The target is DNA-directed RNA polymerase subunit G from a Candidatus Helarchaeota archaeon.

Target sequence: MLELTGTIDKIEKSNISNVDLISMTTKDNQSKLTLELVKDINPFKEAAPIKIIFDTNPAKGDTQKLILNGYIYSIDKSDDLNKILISIGGLQLKIETPNEYDDFKTKKDLNIQFF

Starting nanobody, numbered sequentially along its chain: QVQLQESGGGLVQAGGSLRLSCAASGNTFNIYVTGWYRQAPGKERELVASILSDGSTRYADSVKGRFTISRDNAKNTVYLQMNSLKPEDTAVYYCAALVLDDDDDNPNVIVLQLYWGQGTQVTVSS

A model of the two together, with the target as the first chain:
Amino acid sequence: MLELTGTIDKIEKSNISNVDLISMTTKDNQSKLTLELVKDINPFKEAAPIKIIFDTNPAKGDTQKLILNGYIYSIDKSDDLNKILISIGGLQLKIETPNEYDDFKTKKDLNIQFF
Amino acid sequence: QVQLQESGGGLVQAGGSLRLSCAASGNTFNIYVTGWYRQAPGKERELVASILSDGSTRYADSVKGRFTISRDNAKNTVYLQMNSLKPEDTAVYYCAALVLDDDDDNPNVIVLQLYWGQGTQVTVSS
Repeated sequence: MLELTGTIDKIEKSNISNVDLISMTTKDNQSKLTLELVKDINPFKEAAPIKIIFDTNPAKGDTQKLILNGYIYSIDKSDDLNKILISIGGLQLKIETPNEYDDFKTKKDLNIQFF
Repeated sequence: QVQLQESGGGLVQAGGSLRLSCAASGNTFNIYVTGWYRQAPGKERELVASILSDGSTRYADSVKGRFTISRDNAKNTVYLQMNSLKPEDTAVYYCAALVLDDDDDNPNVIVLQLYWGQGTQVTVSS
């Protein structure tokens, strides 16, 4: 299980009609996440806090805003920055982080919960 | 729940064409994105093309100009037209659909579930 906390920086239109880009920065300011999400169902607000939990079954009565299933198809490791690309049915979640997460591997399916 | 059935795969000579079909059944009114993926032996599964509910499309660089994704809403079917096929296109092709599910236990939560088809083999001979 991995938990990230941070803030929603910006919600802007993508190149794809009806798809928003949601930019998030972790609390330690070390990692950036960019989520593509269909505008009609986007529950997020700019400047709001966000908590993201990976690979844990949703609990009954929790306060999740969004639950996704994703597939890790790319992990690009460089000296200072890892780029993790997760497909959500053809939409993307990108994670740019100096951290390595032992549980993240290509070909892995993930449950992703946003609070 | 959504069920996906791929068809249209087969053996084709290099330079040839095939059209794959992905027929969706069940609760199809909440499909937001349908994508085609492929997996060659010993390789990672990769996204090939996707189509959103508004008709917007996205393609992998390796197939741009050769493959076209399209949808027939009356038939709940997504197509992948594959032209100018190369041996490197040989793979099992899967369709996947991103579906908004209802959660009776947490009705305020948005759940996007990914459903996969069983796959169809495409083989391109030289």

Every structure and binding outcome here is a prediction, and nothing has been measured.

Our first mutant changes the nanobody with V33M, S56D and L112M, and predicted affinity is lower. In the parent, our best design so far, V33 in CDR1 rests on target G89 and L91, and S56 in CDR2 grazes target I16 and S17. L112 in CDR3 sits among target I41, L66 and L68, pairing its backbone with target I67 and N69. The mutant cannot be placed reliably, so its contacts are unknown.

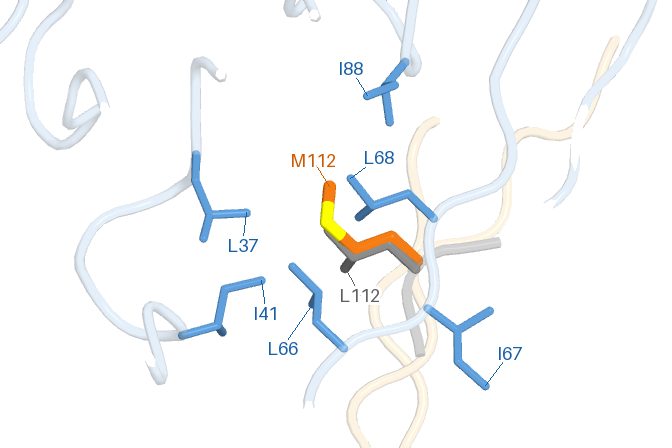
Binder L112M, with the old side chain gray, the new one orange, and target residues including I41, L66 and L68 blue. In every panel, a dashed line is a polar contact in that particular model; the text follows the consensus of the predictions, so the two can differ.

S50N with I110F also ranks lower. The parent's S50, in CDR2, only brushes target G90, but I110 in CDR3 lies against target I41, P43 and L66 and forms backbone hydrogen bonds with target K65 and I67. Phenylalanine may be too bulky there, though we have no trustworthy pose to check.

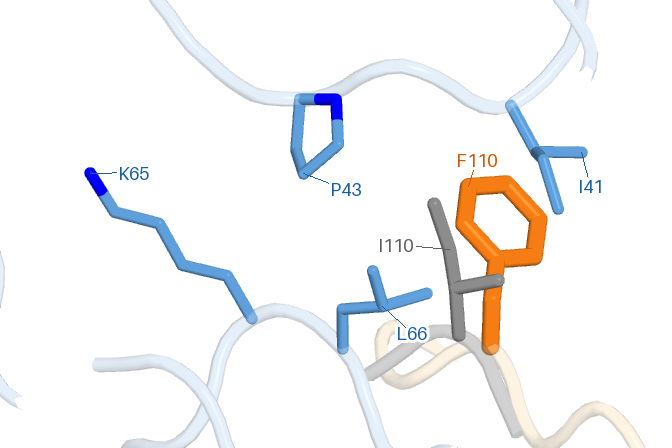
Binder I110F beside target I41, P43, K65 and L66.

With Y32E and L100F, predicted affinity is lower. Binder Y32 in CDR1 covers target V38 and I41, while L100 in CDR3 just reaches the latter. A charge plausibly suits that hydrophobic patch poorly, but the mutations come together and the mutant's placement is uncertain.

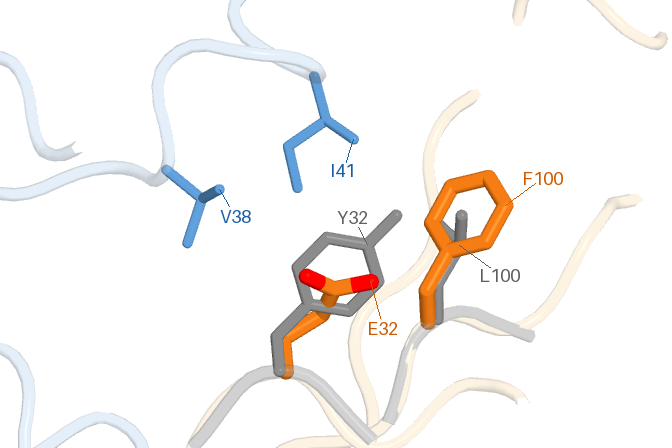
Binder Y32E and L100F with target V38 and I41.

Next come V33E, V109L and V111I, and this mutant ranks higher, becoming the parent. Binder E33 gives up valine's contact with target L91 and hydrogen-bonds to the backbone of target G90. In CDR3, the longer L109 adds target L66 to its contacts with Q64, K65 and I67, while binder I111 stays on target I67. Either the new bond or the extra packing could help.

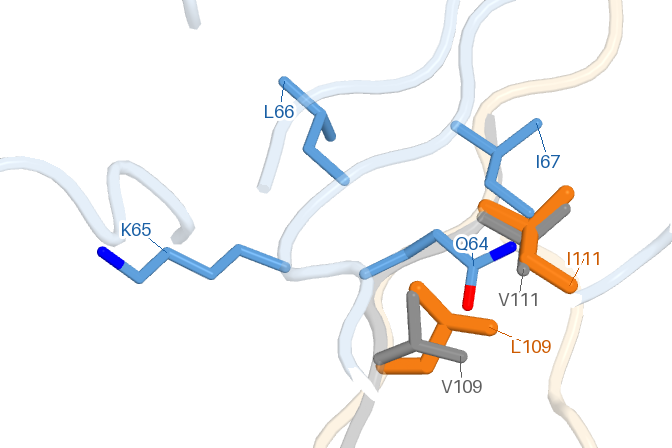
Binder V109L and V111I along target Q64, K65, L66 and I67.

S56T alone ranks lower. Serine and threonine both merely skim target I16 and S17, so local contacts do not explain this. Elsewhere, the model loses a salt bridge between binder D103 and target K60.

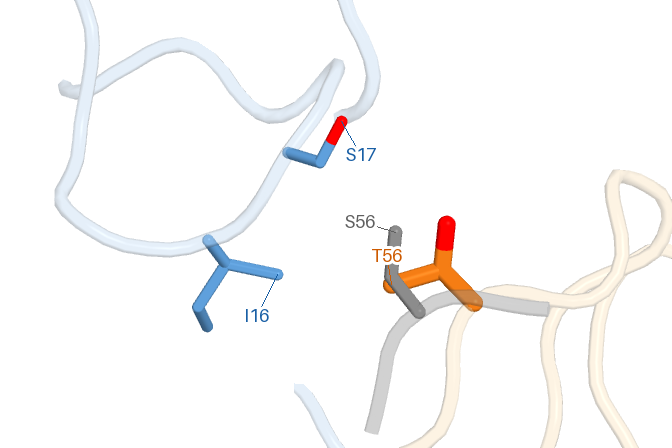
Binder S56T near target I16 and S17.

Now take I110P, I111V and Q113Y, all in CDR3: predicted affinity is far lower. In the parent, I110 pairs with the target strand, I111 leans on target I67, and Q113 hydrogen-bonds to target N69. The mutations remove a backbone hydrogen-bond donor, shorten a side chain and swap an amide for a ring. Without a credible pose, we cannot tell which matters.

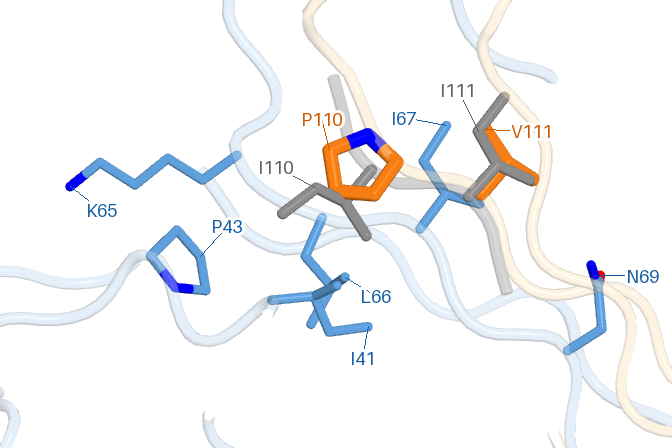
Binder I110P and I111V with target I41, P43, K65, L66, I67 and N69.

The mutant carrying E33W, R58Y and I110Q ranks far lower. The parent's E33 and R58 both hydrogen-bond to the backbone of target G90, and R58, in CDR2, also forms a salt bridge with target E36. Tyrosine cannot supply that charge, and glutamine brings a polar group where binder I110 meets hydrophobic residues. No dependable complex emerges to separate these effects.

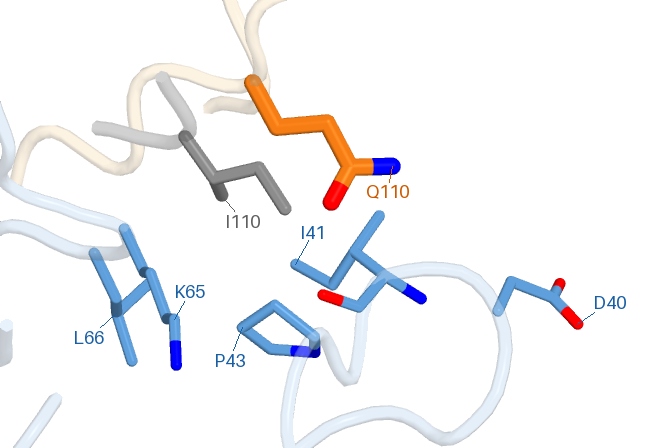
Binder I110Q, with the mutant laid onto the parent's pose, near target D40, I41, P43, K65 and L66.

For D54Y with L112F, predicted affinity is much lower. The parent's D54, in CDR2, sits at the fringe by target S17 and N18, whereas L112 nestles against target I41 and L68. A ring might crowd that spot and disturb the backbone pairing with target I67, but the mutant's position is unresolved.

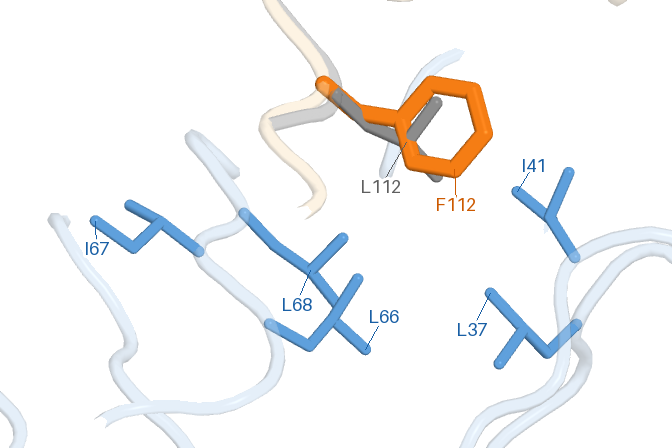
Binder L112F among target L37, I41, L66, I67 and L68.

E33W and I110Q, this time without R58Y, again rank far lower. Keeping the binder's arginine is therefore not enough to restore a reliable pose. Losing glutamate's bond to target G90, putting a polar side chain by target I41 and L66, or both could be responsible.

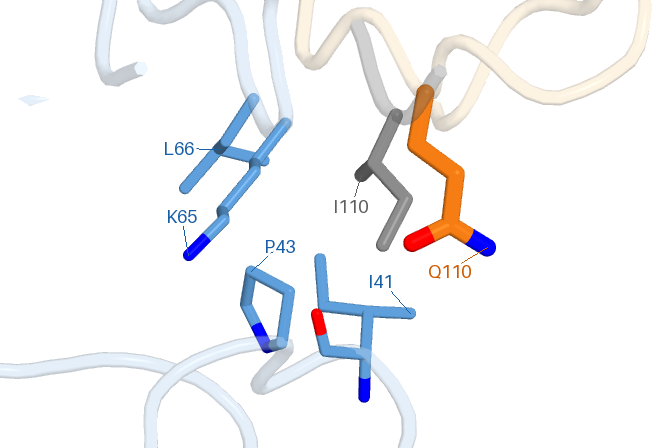
Binder I110Q with target I41, P43, K65 and L66.

N108D leaves predicted affinity about the same, so we keep the parent. Either side chain at this CDR3 position hardly meets target K65. The salt bridge from binder D103 to target K60 disappears here too, which suggests that its loss alone does not explain the S56T result.

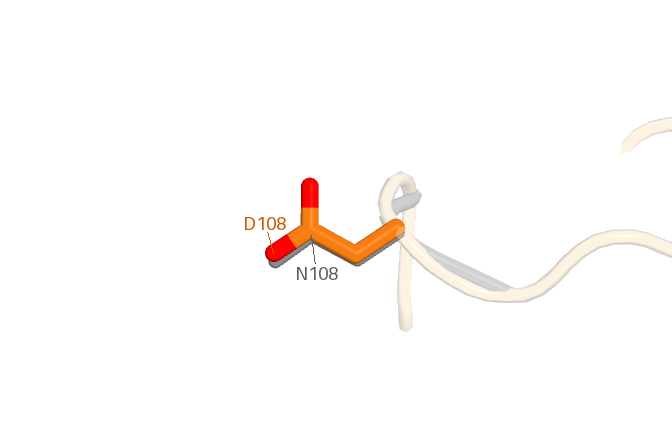
Binder N108D, with no target residue close enough to draw.

L52E with L114I ranks about level with the parent and is not carried forward. Binder position 52 in CDR2 remains in glancing contact with target I16, and position 114 in CDR3 loosens its contact with target G89. Meanwhile, framework E44 gains a hydrogen bond to the backbone of target K107, and framework R45 a salt bridge with target D109. The gains and losses may cancel.

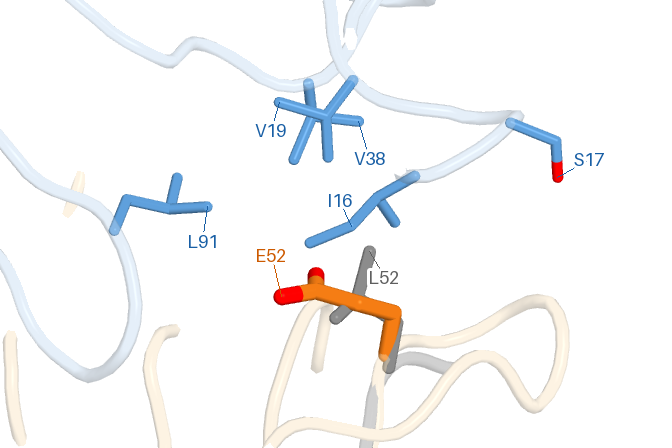
Binder L52E near target I16, S17, V19, V38 and L91.

The single mutation L98I gives far lower predicted affinity. The parent's leucine, at the base of CDR3, rests against target I88, and with isoleucine the complex cannot be modelled with confidence. The two side chains match in size, but isoleucine branches closer to the backbone, so shape is the likely issue, either at the contact or within the loop.

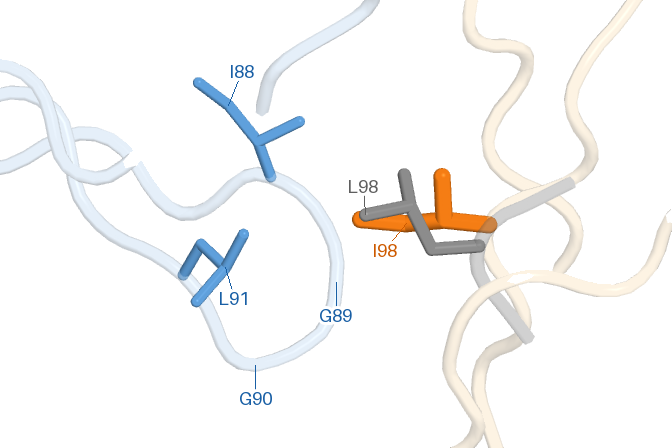
Binder L98I beside target I88, G89, G90 and L91.

In CDR1, Y32W plus E33N ranks much lower. Tryptophan enlarges the ring that covers target V38 and I41, and asparagine is shorter than the glutamate that reaches target G90. Either could spoil the fit, though the mutant's contacts are too uncertain to read.

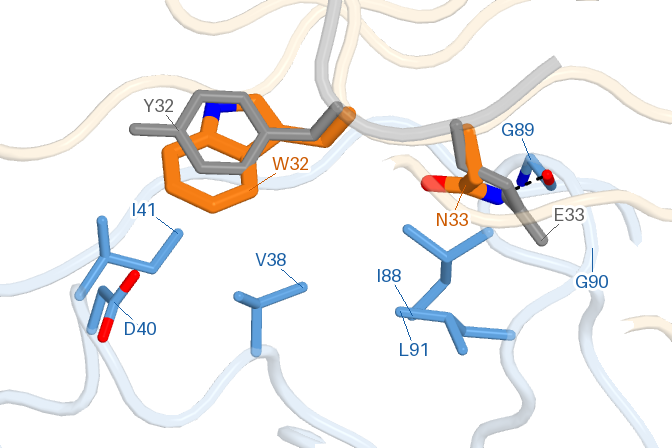
Binder Y32W and E33N with target residues including V38, I41, G89 and G90.

What about E33I by itself? Predicted affinity is lower. Like the original valine, isoleucine contacts target G89 and L91, and its side chain cannot hydrogen-bond to target G90. New contacts from binder L114 to target N69 and binder W116 to target Y71 do not compensate. This isolates a preference for glutamate over isoleucine, probably because of that hydrogen bond.

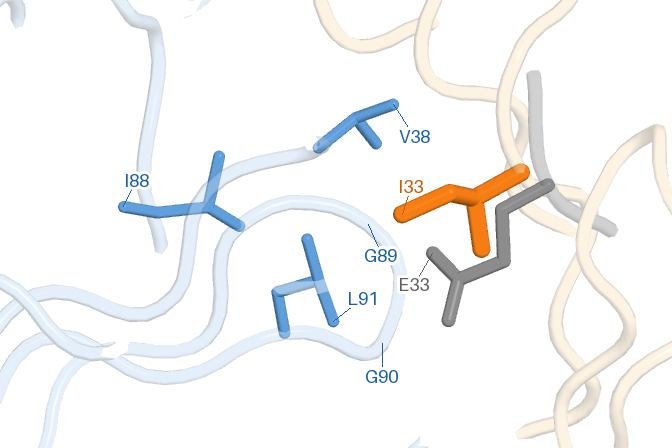
Binder E33I with target V38, I88, G89, G90 and L91.

Combining Y32D and L112V produces a mutant that ranks far lower. In the parent, both positions touch target I41, with Y32 also on target V38 and L112 on target L68. A small acid and a shorter branch would plausibly leave this hydrophobic surface poorly covered, although no convincing pose confirms it.

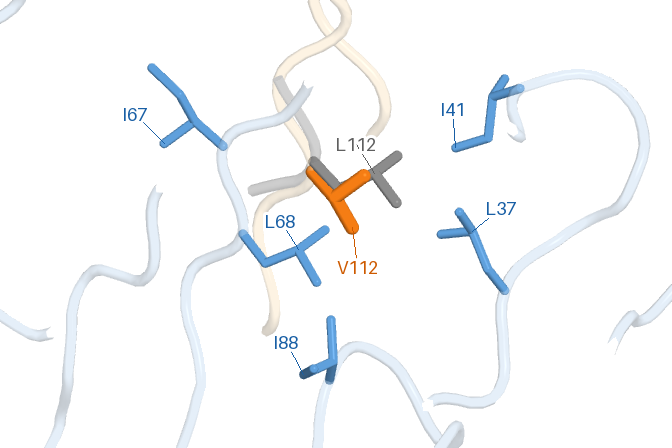
Binder L112V among target L37, I41, I67, L68 and I88.

With L109A and I110P, predicted affinity is higher, and we have a new parent. Binder A109 still touches target Q64 and I67. Binder P110 gives up isoleucine's packing and the backbone bond to target K65, but keeps the one to target I67. Nearby, binder L100 settles onto target I41 and binder L112 onto target I88. Proline may stiffen the loop in a useful shape, but neither mutation is tested alone. Since I110P also appears in a much lower-ranking mutant, its companions seem to matter.

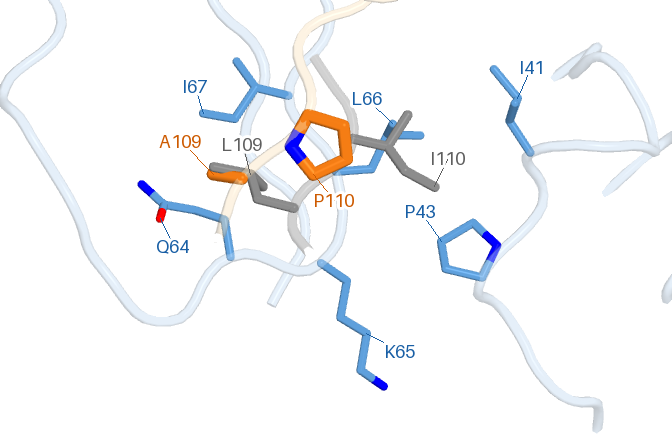
Binder L109A and I110P with target I41, P43 and Q64 through I67.

On that parent, D105L ranks higher and is kept. The aspartate in CDR3 only grazes target K60, whereas leucine lies against target P58, a natural nonpolar partner. Binder D103 also gains contact with target I67, and binder N106 with target Q64 and I67, so the benefit may come partly from the loop resettling.

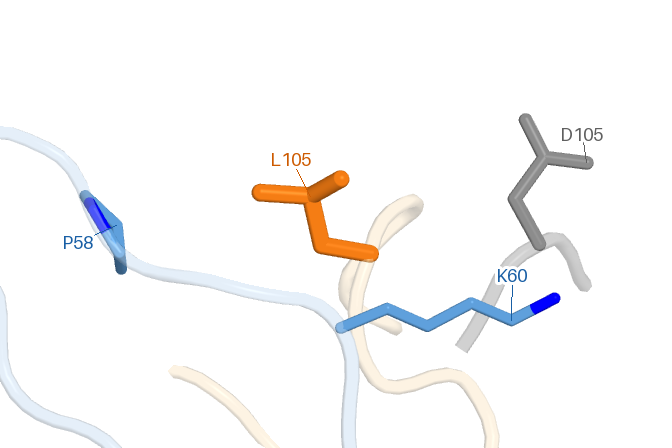
Binder D105L, with the old binder laid onto the new pose, beside target P58 and K60.

That mutant is the best overall, carrying V33E, D105L, V109A, I110P and V111I. It ranks far higher than the starting nanobody, and its predicted interface is moderately confident.

Final sequence: QVQLQESGGGLVQAGGSLRLSCAASGNTFNIYETGWYRQAPGKERELVASILSDGSTRYADSVKGRFTISRDNAKNTVYLQMNSLKPEDTAVYYCAALVLDDDDLNPNAPILQLYWGQGTQVTVSS

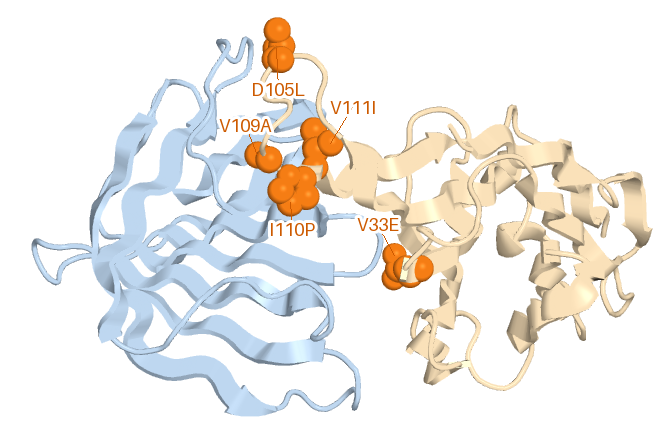
The whole final complex, with the target pale blue, the binder pale orange, and side chains that differ from the start as orange spheres.

So what does this target want? The predictions favor a CDR3 whose backbone, at positions 110 and 112, pairs with target I67 and N69. Around that pairing they favor fitted hydrophobic side chains: binder L112 against target I41, L68 and I88, binder L98 on target I88, binder Y32 over target V38 and I41, and binder L105 on target P58. Alanine at binder 109 and proline at 110 are favored as a pair. The main polar anchors in the model are binder E33, bonding to the backbone of target G90, and binder R58, bridging to target E36, though that arginine is never changed alone.

The predictions argue against isoleucine at binder 98 or 33 and threonine at 56. More tentatively, because these mutations come in groups, they also disfavor acids or tryptophan at binder 32, phenylalanine or glutamine at 110, and methionine, phenylalanine or valine in place of the leucine at 112.